A phenylalanine on a helix, flanked by aliphatic and acidic side chains, marks this binding site on an acyl carrier protein from Acidobacteriota. The binder is a 112-residue nanobody. All structures and changes in binding described here come from computation, with nothing measured at the bench.

Target sequence: METIQQLETIQQHCIKLIATAKKVPPETLSPASTFDEVGLDSLDKVTLAFDVEEAYDIAIPESALATIDNIGAMAAAIQQAVAAKPVTPDSQTSTA

Starting nanobody: EVQLVESGGGLVQAGGSLRLSCVASGISLSGDILAWYRQPPGNERDWVATIKNTRTRRADSVKGRFTVSRDNAKNTLYLQMNSLEPEDTATYYCWDDDNKIWGQGTLVTVSS

Predicted starting complex, target first:
């Protein structure tokens, strides 16, 4: 199902970004991994938000970002923000 | 030598405004992830606001009151603080995340 697969794809994308930022193997992270557990401080969390907002062309509300404390919650917030956008054809949005 | 120097702090009454500056020397701030932090008396240093290019974010506690900006020609990061409250009293620090350097801090005191 596209929605479940989309969430899993977003989760893996967040894992990759965090793994790169903290220089840890992505295999050590999961959606259940908390930002505290992986050592993300407030700036790291904001930097991650900038990266995902740019990548998905979305805006994550500051109140939502404040409540996000793990990778799964971040992925869910991204999915919600993507769903709130006007619909775009998949083949046209991937053209860079 | 790479250095960040904050200025603009001082004593201000509640409801007032201040503009803090953070001037860099030895590096260009353009394109960097830049942040303001603050350390209230007797407390830990807390994140306040961050800017990268045109994107900005700020802590919920300062939303709608503080605005971070930069002037690349002056190699300066700014923090515009409006509607100041006594809880905003702190030493404010700028941070360049790309170069991993702190400024020395500027004290802001907000009185009732």
């Amino acid at each position: 199902m596209e929605t479940i697969q989309q969430l899993e794809t977003i989760q893996q994308h967040c894992i990759k970004l965090i793994a790169t930022a903290k220089k840890v193997p992505p295999e050590t992270l999961s959606p259940a991994s908390t930002f505290d557990e992986v050592g993300l401080d407030s700036l790291d969390k904001v930097t991650l938000a900038f990266d995902v907002e740019e990548a998905y062309d979305i805006a994550i509300p500051e109140s939502a970002l404040a409540t996000i404390d793990n990778i799964g919650a971040m992925a869910a917030a991204i999915q919600q923000a993507v769903a709130a956008k006007p619909v775009t054809p998949d083949s046209q949005t991937s053209t860079a | 030598e790479v250095q960040l120097v904050e200025s603009g702090g001082g004593l201000v009454q509640a409801g007032g405004s201040l503009r803090l500056s953070c001037v860099a020397s030895g590096i260009s701030l353009s394109g960097d992830i830049l942040a303001w932090y603050r350390q209230p008396p007797g407390n830990e240093r807390d994140w306040v606001a961050t800017i990268k290019n045109t994107r900005t974010r700020r802590a919920d506690s300062v939303k709608g009151r503080f605005t971070v900006s930069r002037d690349n020609a002056k190699n300066t990061l700014y923090l515009q603080m409006n509607s100041l409250e006594p809880e905003d009293t702190a030493t404010y620090y700028c941070w360049d995340d790309d170069n991993k350097i702190w400024g020395q801090g500027t004290l802001v005191t907000v009185s009732s």

Residues are numbered sequentially along each chain, not by an antibody scheme. At the start, the binder's CDR2 loop meets that phenylalanine, Phe50, and the target's nearby Glu53, while CDR3 rests against target Leu43. Each mutant carries a substitution in the binder and is compared with the current lead, initially the starting nanobody.

Does binding survive p.Thr50Ala intact? Binder Thr50, in CDR2, lies against target Leu43, Val46 and Phe50.

Prediction: Yes, and it improves, so this mutant becomes the current lead. Ala50 keeps only the Phe50 contact, but binder Ala35 and Tyr37 now reach target Leu43, and binder Ile33 reaches Phe50. The smaller side chain probably lets the surrounding surface settle onto this hydrophobic patch.

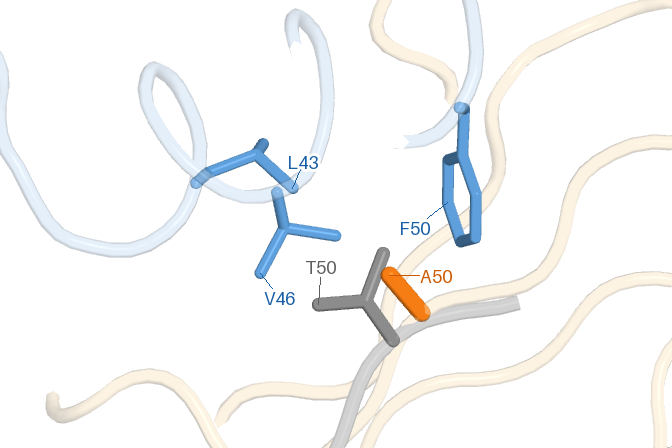
Binder p.Thr50Ala, with the old side chain gray, the new one orange, and target Leu43, Val46 and Phe50 blue. Throughout, dashed lines are the polar contacts of just the one model drawn; the text counts only contacts that most of the models share.

Is p.Lys52Phe a substitution I'd regret ordering? In the current lead, this CDR2 lysine touches target Phe50 and forms salt bridges with Asp51 and Glu54.

Prediction: Not really; binding is about the same, and the lead stays. Phe52 contacts target Phe50 and Glu54, while binder Arg55 picks up a salt bridge to Glu54. That new pairing and the ring's packing may offset the lost charge.

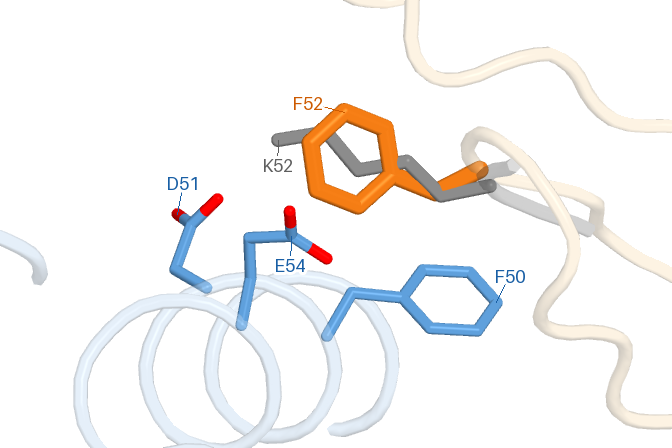
Binder p.Lys52Phe beside target Phe50, Asp51 and Glu54.

Is the nanobody a worse binder after p.Ala50Glu? The CDR2 alanine sits against target Phe50.

Prediction: Yes, it binds far worse. No reliable bound arrangement emerges, so there are no new contacts to read. A longer, charged side chain is probably hard to bury against a hydrophobic surface.

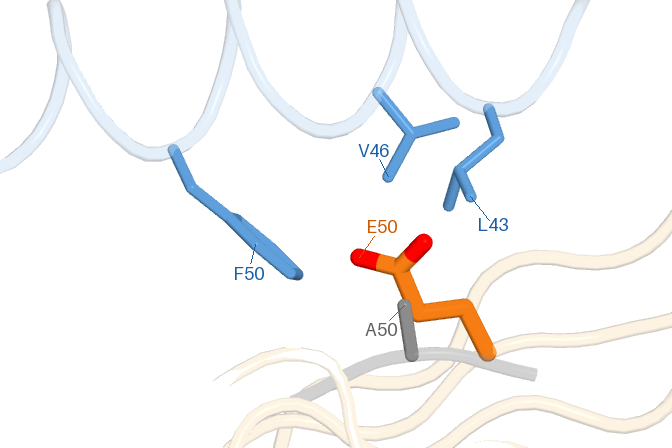
Binder p.Ala50Glu with target Leu43, Val46 and Phe50.

Does binding come through p.Ala50Gly intact? This removes the methyl group that meets target Phe50.

Prediction: No, it weakens. Gly50 only grazes Phe50. Despite some new contacts elsewhere, binder Ala35 loses target Leu43, and binder Trp47 loses Ser42 and Leu43. The methyl seems to fill useful space, and glycine may also loosen the backbone.

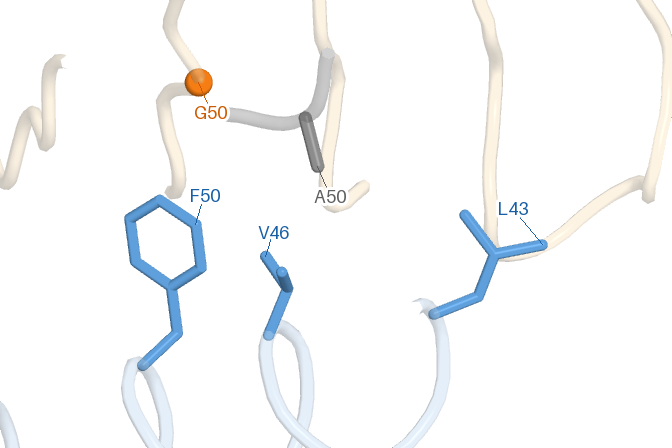
Binder p.Ala50Gly with target Leu43, Val46 and Phe50.

Would I regret ordering p.Ile33Val? Binder Ile33, in CDR1, leans on target Thr47 and Phe50.

Prediction: No, it improves binding, and Val33 joins Ala50 in the current lead. The valine only brushes target Leu43 and Thr47. The contacts do not explain the gain, though a shorter side chain might ease crowding.

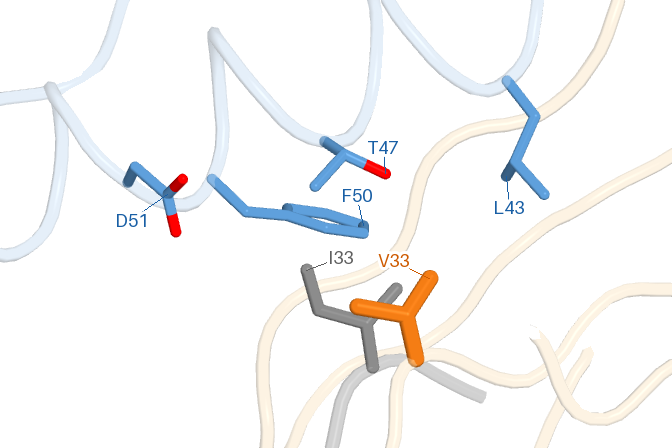
Binder p.Ile33Val near target Leu43, Thr47, Phe50 and Asp51.

Does p.Thr56Val make a worse binder than the current lead? This CDR2 threonine has only a glancing contact with target Phe50.

Prediction: No, it binds about the same and is not kept. Val56 is just as peripheral, so exchanging a hydroxyl for a methyl probably matters little here.

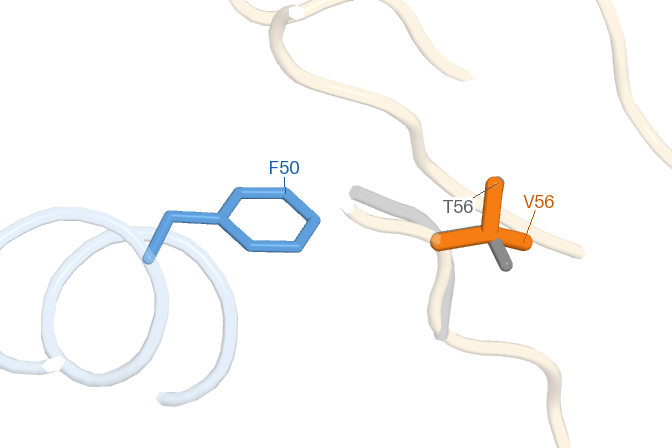
Binder p.Thr56Val and target Phe50.

Does binding survive p.Arg55Leu intact? Binder Arg55, in CDR2, lies along target Phe50 and Glu53 and forms a salt bridge with the latter.

Prediction: No, it weakens. Leu55 contacts target Phe50 and Glu54, and binder Asn53 gains a hydrogen bond to Glu54. These apparently cannot make up for the lost charge pairing with Glu53.

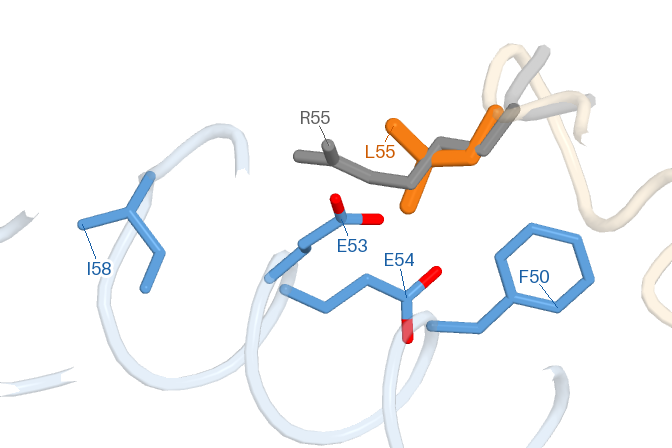
Binder p.Arg55Leu with target Phe50, Glu53, Glu54 and Ile58.

Is p.Ala50Trp an order I'd regret? It puts a large aromatic ring where the binder's alanine meets target Phe50.

Prediction: Very likely; binding gets far worse. The nanobody cannot be placed on the target with any certainty. Tryptophan is hydrophobic like the patch, but presumably too bulky for the space.

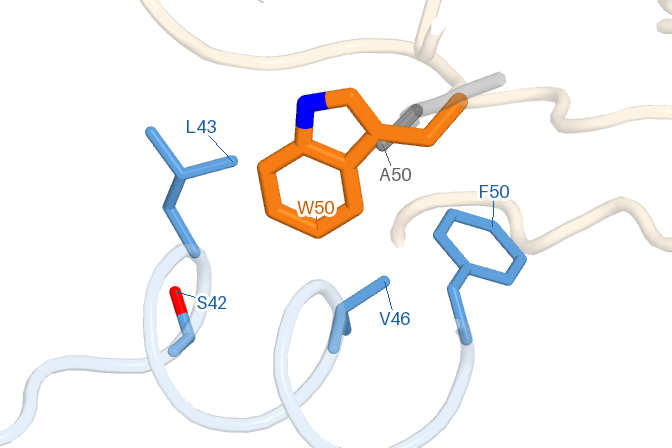
Binder p.Ala50Trp with target Ser42, Leu43, Val46 and Phe50.

Is the nanobody a worse binder after p.Arg57Tyr? This CDR2 arginine touches target Val46, Phe50 and Leu65, forms a salt bridge with Glu53, and hydrogen-bonds to the Ile60 backbone.

Prediction: No, it binds far better, and Tyr57 is carried into the current lead. The tyrosine keeps the hydrophobic contacts and the backbone bond, hydrogen-bonds to target Glu53, and fits against Ala49, Glu53 and Glu62. Binder Lys52 now rests on target Glu54, while binder Arg55 reaches target Ala59 and bonds to the Ile60 backbone. A rigid ring probably fills this partly hydrophobic surface better than a flexible chain, with its hydroxyl preserving polar contact.

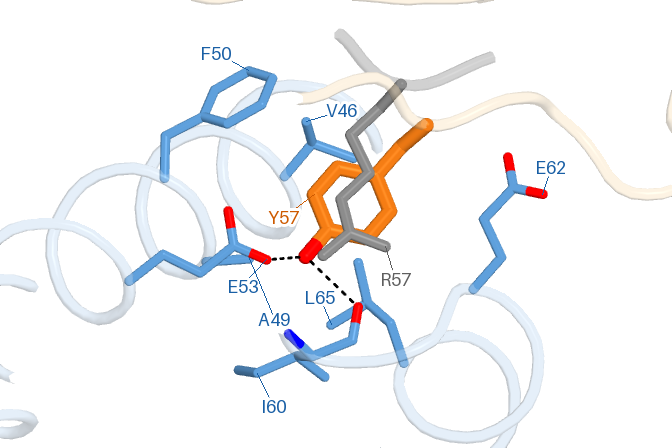
Binder p.Arg57Tyr among target Val46, Ala49, Phe50, Glu53, Ile60, Glu62 and Leu65.

Does binding hold up after p.Asp97Glu? Binder Asp97, in CDR3, rests against target Leu43.

Prediction: Yes, it is essentially intact, and the lead is unchanged. Glu97 still meets Leu43 but brings its negative charge near target Asp44. Any repulsion appears small or compensated.

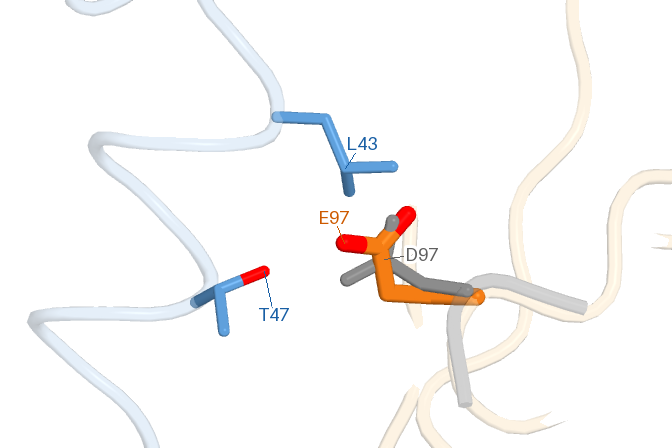
Binder p.Asp97Glu beside target Leu43 and Thr47.

Would I regret ordering p.Arg55Asp? The binder's arginine now contacts target Phe50, Glu53 and Ala59, with a salt bridge to Glu53 and a hydrogen bond to the Ile60 backbone.

Prediction: Probably; binding gets worse. Asp55 retains only the Phe50 contact and places a negative charge near Glu53. The likely cost is shorter reach, along with an attraction turned into a repulsion.

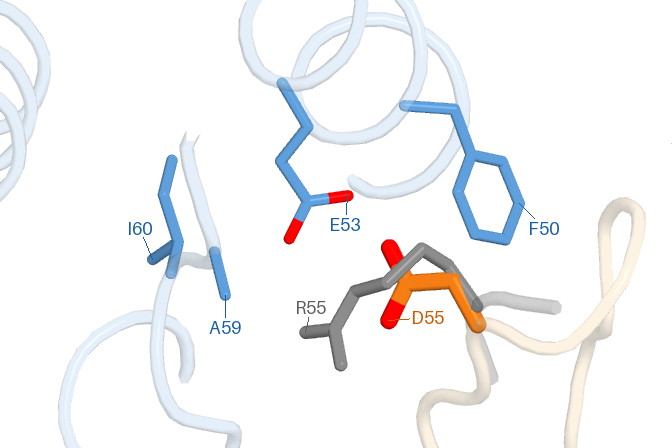
Binder p.Arg55Asp with target Phe50, Glu53, Ala59 and Ile60.

Does p.Ala50Thr leave a worse binder than the current lead? It restores the starting residue where alanine touches target Phe50.

Prediction: Yes, it binds far worse. Thr50 again contacts target Leu43, Val46 and Phe50, but binder Ala35 and Trp47 lose Leu43, and binder Lys52 no longer rests on target Glu54. The branched side chain may prop the surfaces apart, gaining contacts at its neighbors' expense.

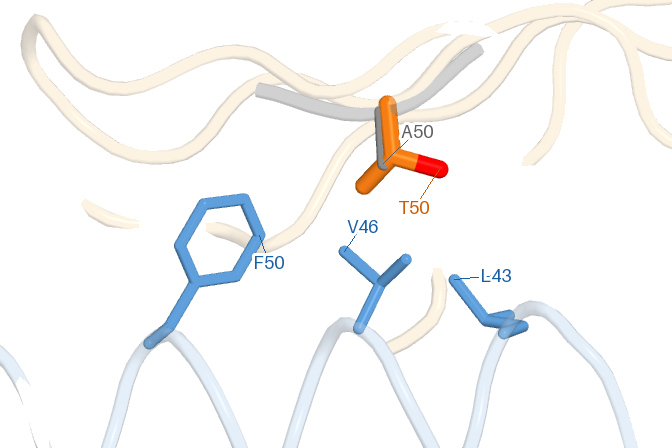
Binder p.Ala50Thr with target Leu43, Val46 and Phe50.

Does binding survive p.Ala35Lys intact? Binder Ala35, in CDR1, sits against target Leu43.

Prediction: No, it weakens greatly. Lys35 still touches Leu43, but binder Asp97 loses that contact, and binder Lys52 and Tyr57 lose their packing against target Glu54 and Glu53, respectively. A long, charged side chain beside the leucine probably disturbs the fit across the interface.

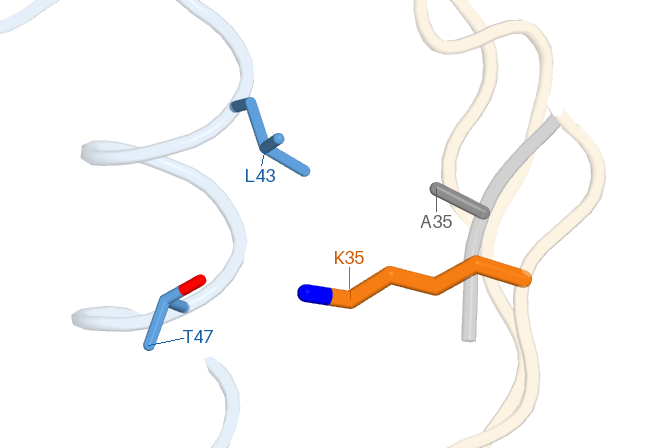
Binder p.Ala35Lys near target Leu43 and Thr47.

Is p.Ile51Met something I'd regret ordering? This CDR2 isoleucine only skims target Phe50.

Prediction: Not really; binding is about the same, and the lead keeps isoleucine. Met51 makes equally faint contact, suggesting that this side chain contributes little directly to the interface.

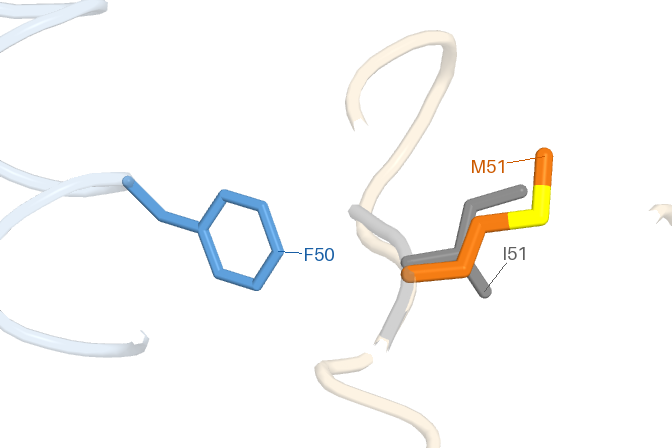
Binder p.Ile51Met and target Phe50.

Is the nanobody a worse binder after p.Ala50Ile? A branched hydrocarbon replaces the methyl that touches target Phe50.

Prediction: Yes, it binds far worse. Ile50 reaches target Leu43, Val46 and Phe50, but binder Ala35, Lys52 and Arg55 lose their packing against target Leu43, Glu54 and Glu53, respectively. The resemblance to the threonine mutant points to bulk, more than polarity, as the problem.

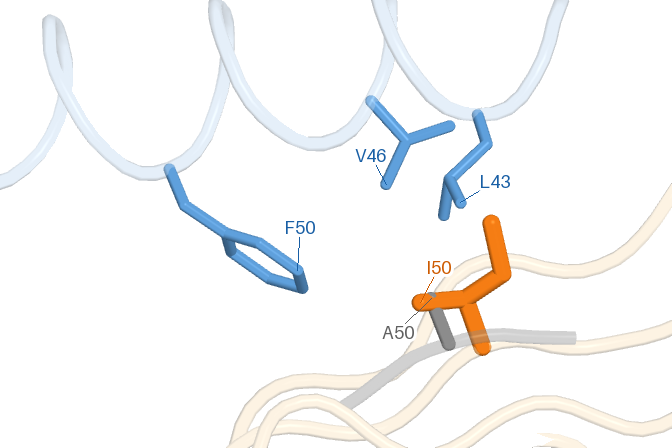
Binder p.Ala50Ile with target Leu43, Val46 and Phe50.

Does binding come through p.Arg55Trp intact? The binder's arginine pairs with target Glu53, touches Phe50 and Ala59, and bonds to the Ile60 backbone.

Prediction: No, it weakens. Trp55 lies against target Phe50, Glu53 and Glu54 and hydrogen-bonds to the Ile58 backbone, while binder Lys52 loses its packing against Glu54. As with leucine and aspartate, the missing positive charge is a plausible cause.

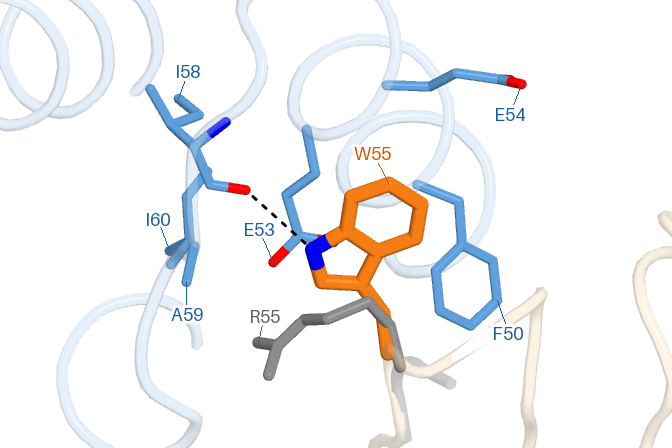
Binder p.Arg55Trp among target Phe50, Glu53, Glu54, Ile58, Ala59 and Ile60.

The best design overall is p.Ile33Val + p.Thr50Ala + p.Arg57Tyr. It is predicted to bind far better than the starting nanobody, and its interface is modelled with confidence.

Final nanobody: EVQLVESGGGLVQAGGSLRLSCVASGISLSGDVLAWYRQPPGNERDWVAAIKNTRTYRADSVKGRFTVSRDNAKNTLYLQMNSLEPEDTATYYCWDDDNKIWGQGTLVTVSS

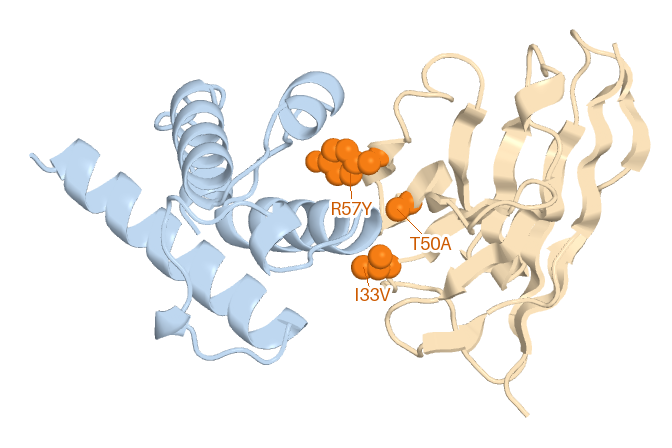
The final complex, with the target pale blue, the binder pale orange, and the side chains that differ from the start as orange spheres.

The predictions favor a binder that lies close against the target's hydrophobic Leu43, Val46 and Phe50. That means alanine at binder position 50, alanine over lysine at 35, and valine over isoleucine at 33, which touches Phe50 in the final model. The binder's framework Tyr37 and Trp47 help cover Leu43.

Toward the target's acidic edge, the predictions favor tyrosine at binder position 57, combining ring packing with hydrogen bonds, and arginine at 55 to pair with target Glu53. In the final model, binder Lys52 and Asn53 also engage target Glu54, and binder Arg58 and Lys63 engage target Glu62. The substitutions tried at binder positions 51, 52, 56 and 97 make little predicted difference.

The changes to avoid, by these predictions, are glycine or a larger side chain in place of binder Ala50, lysine at 35, and the loss of arginine at 55.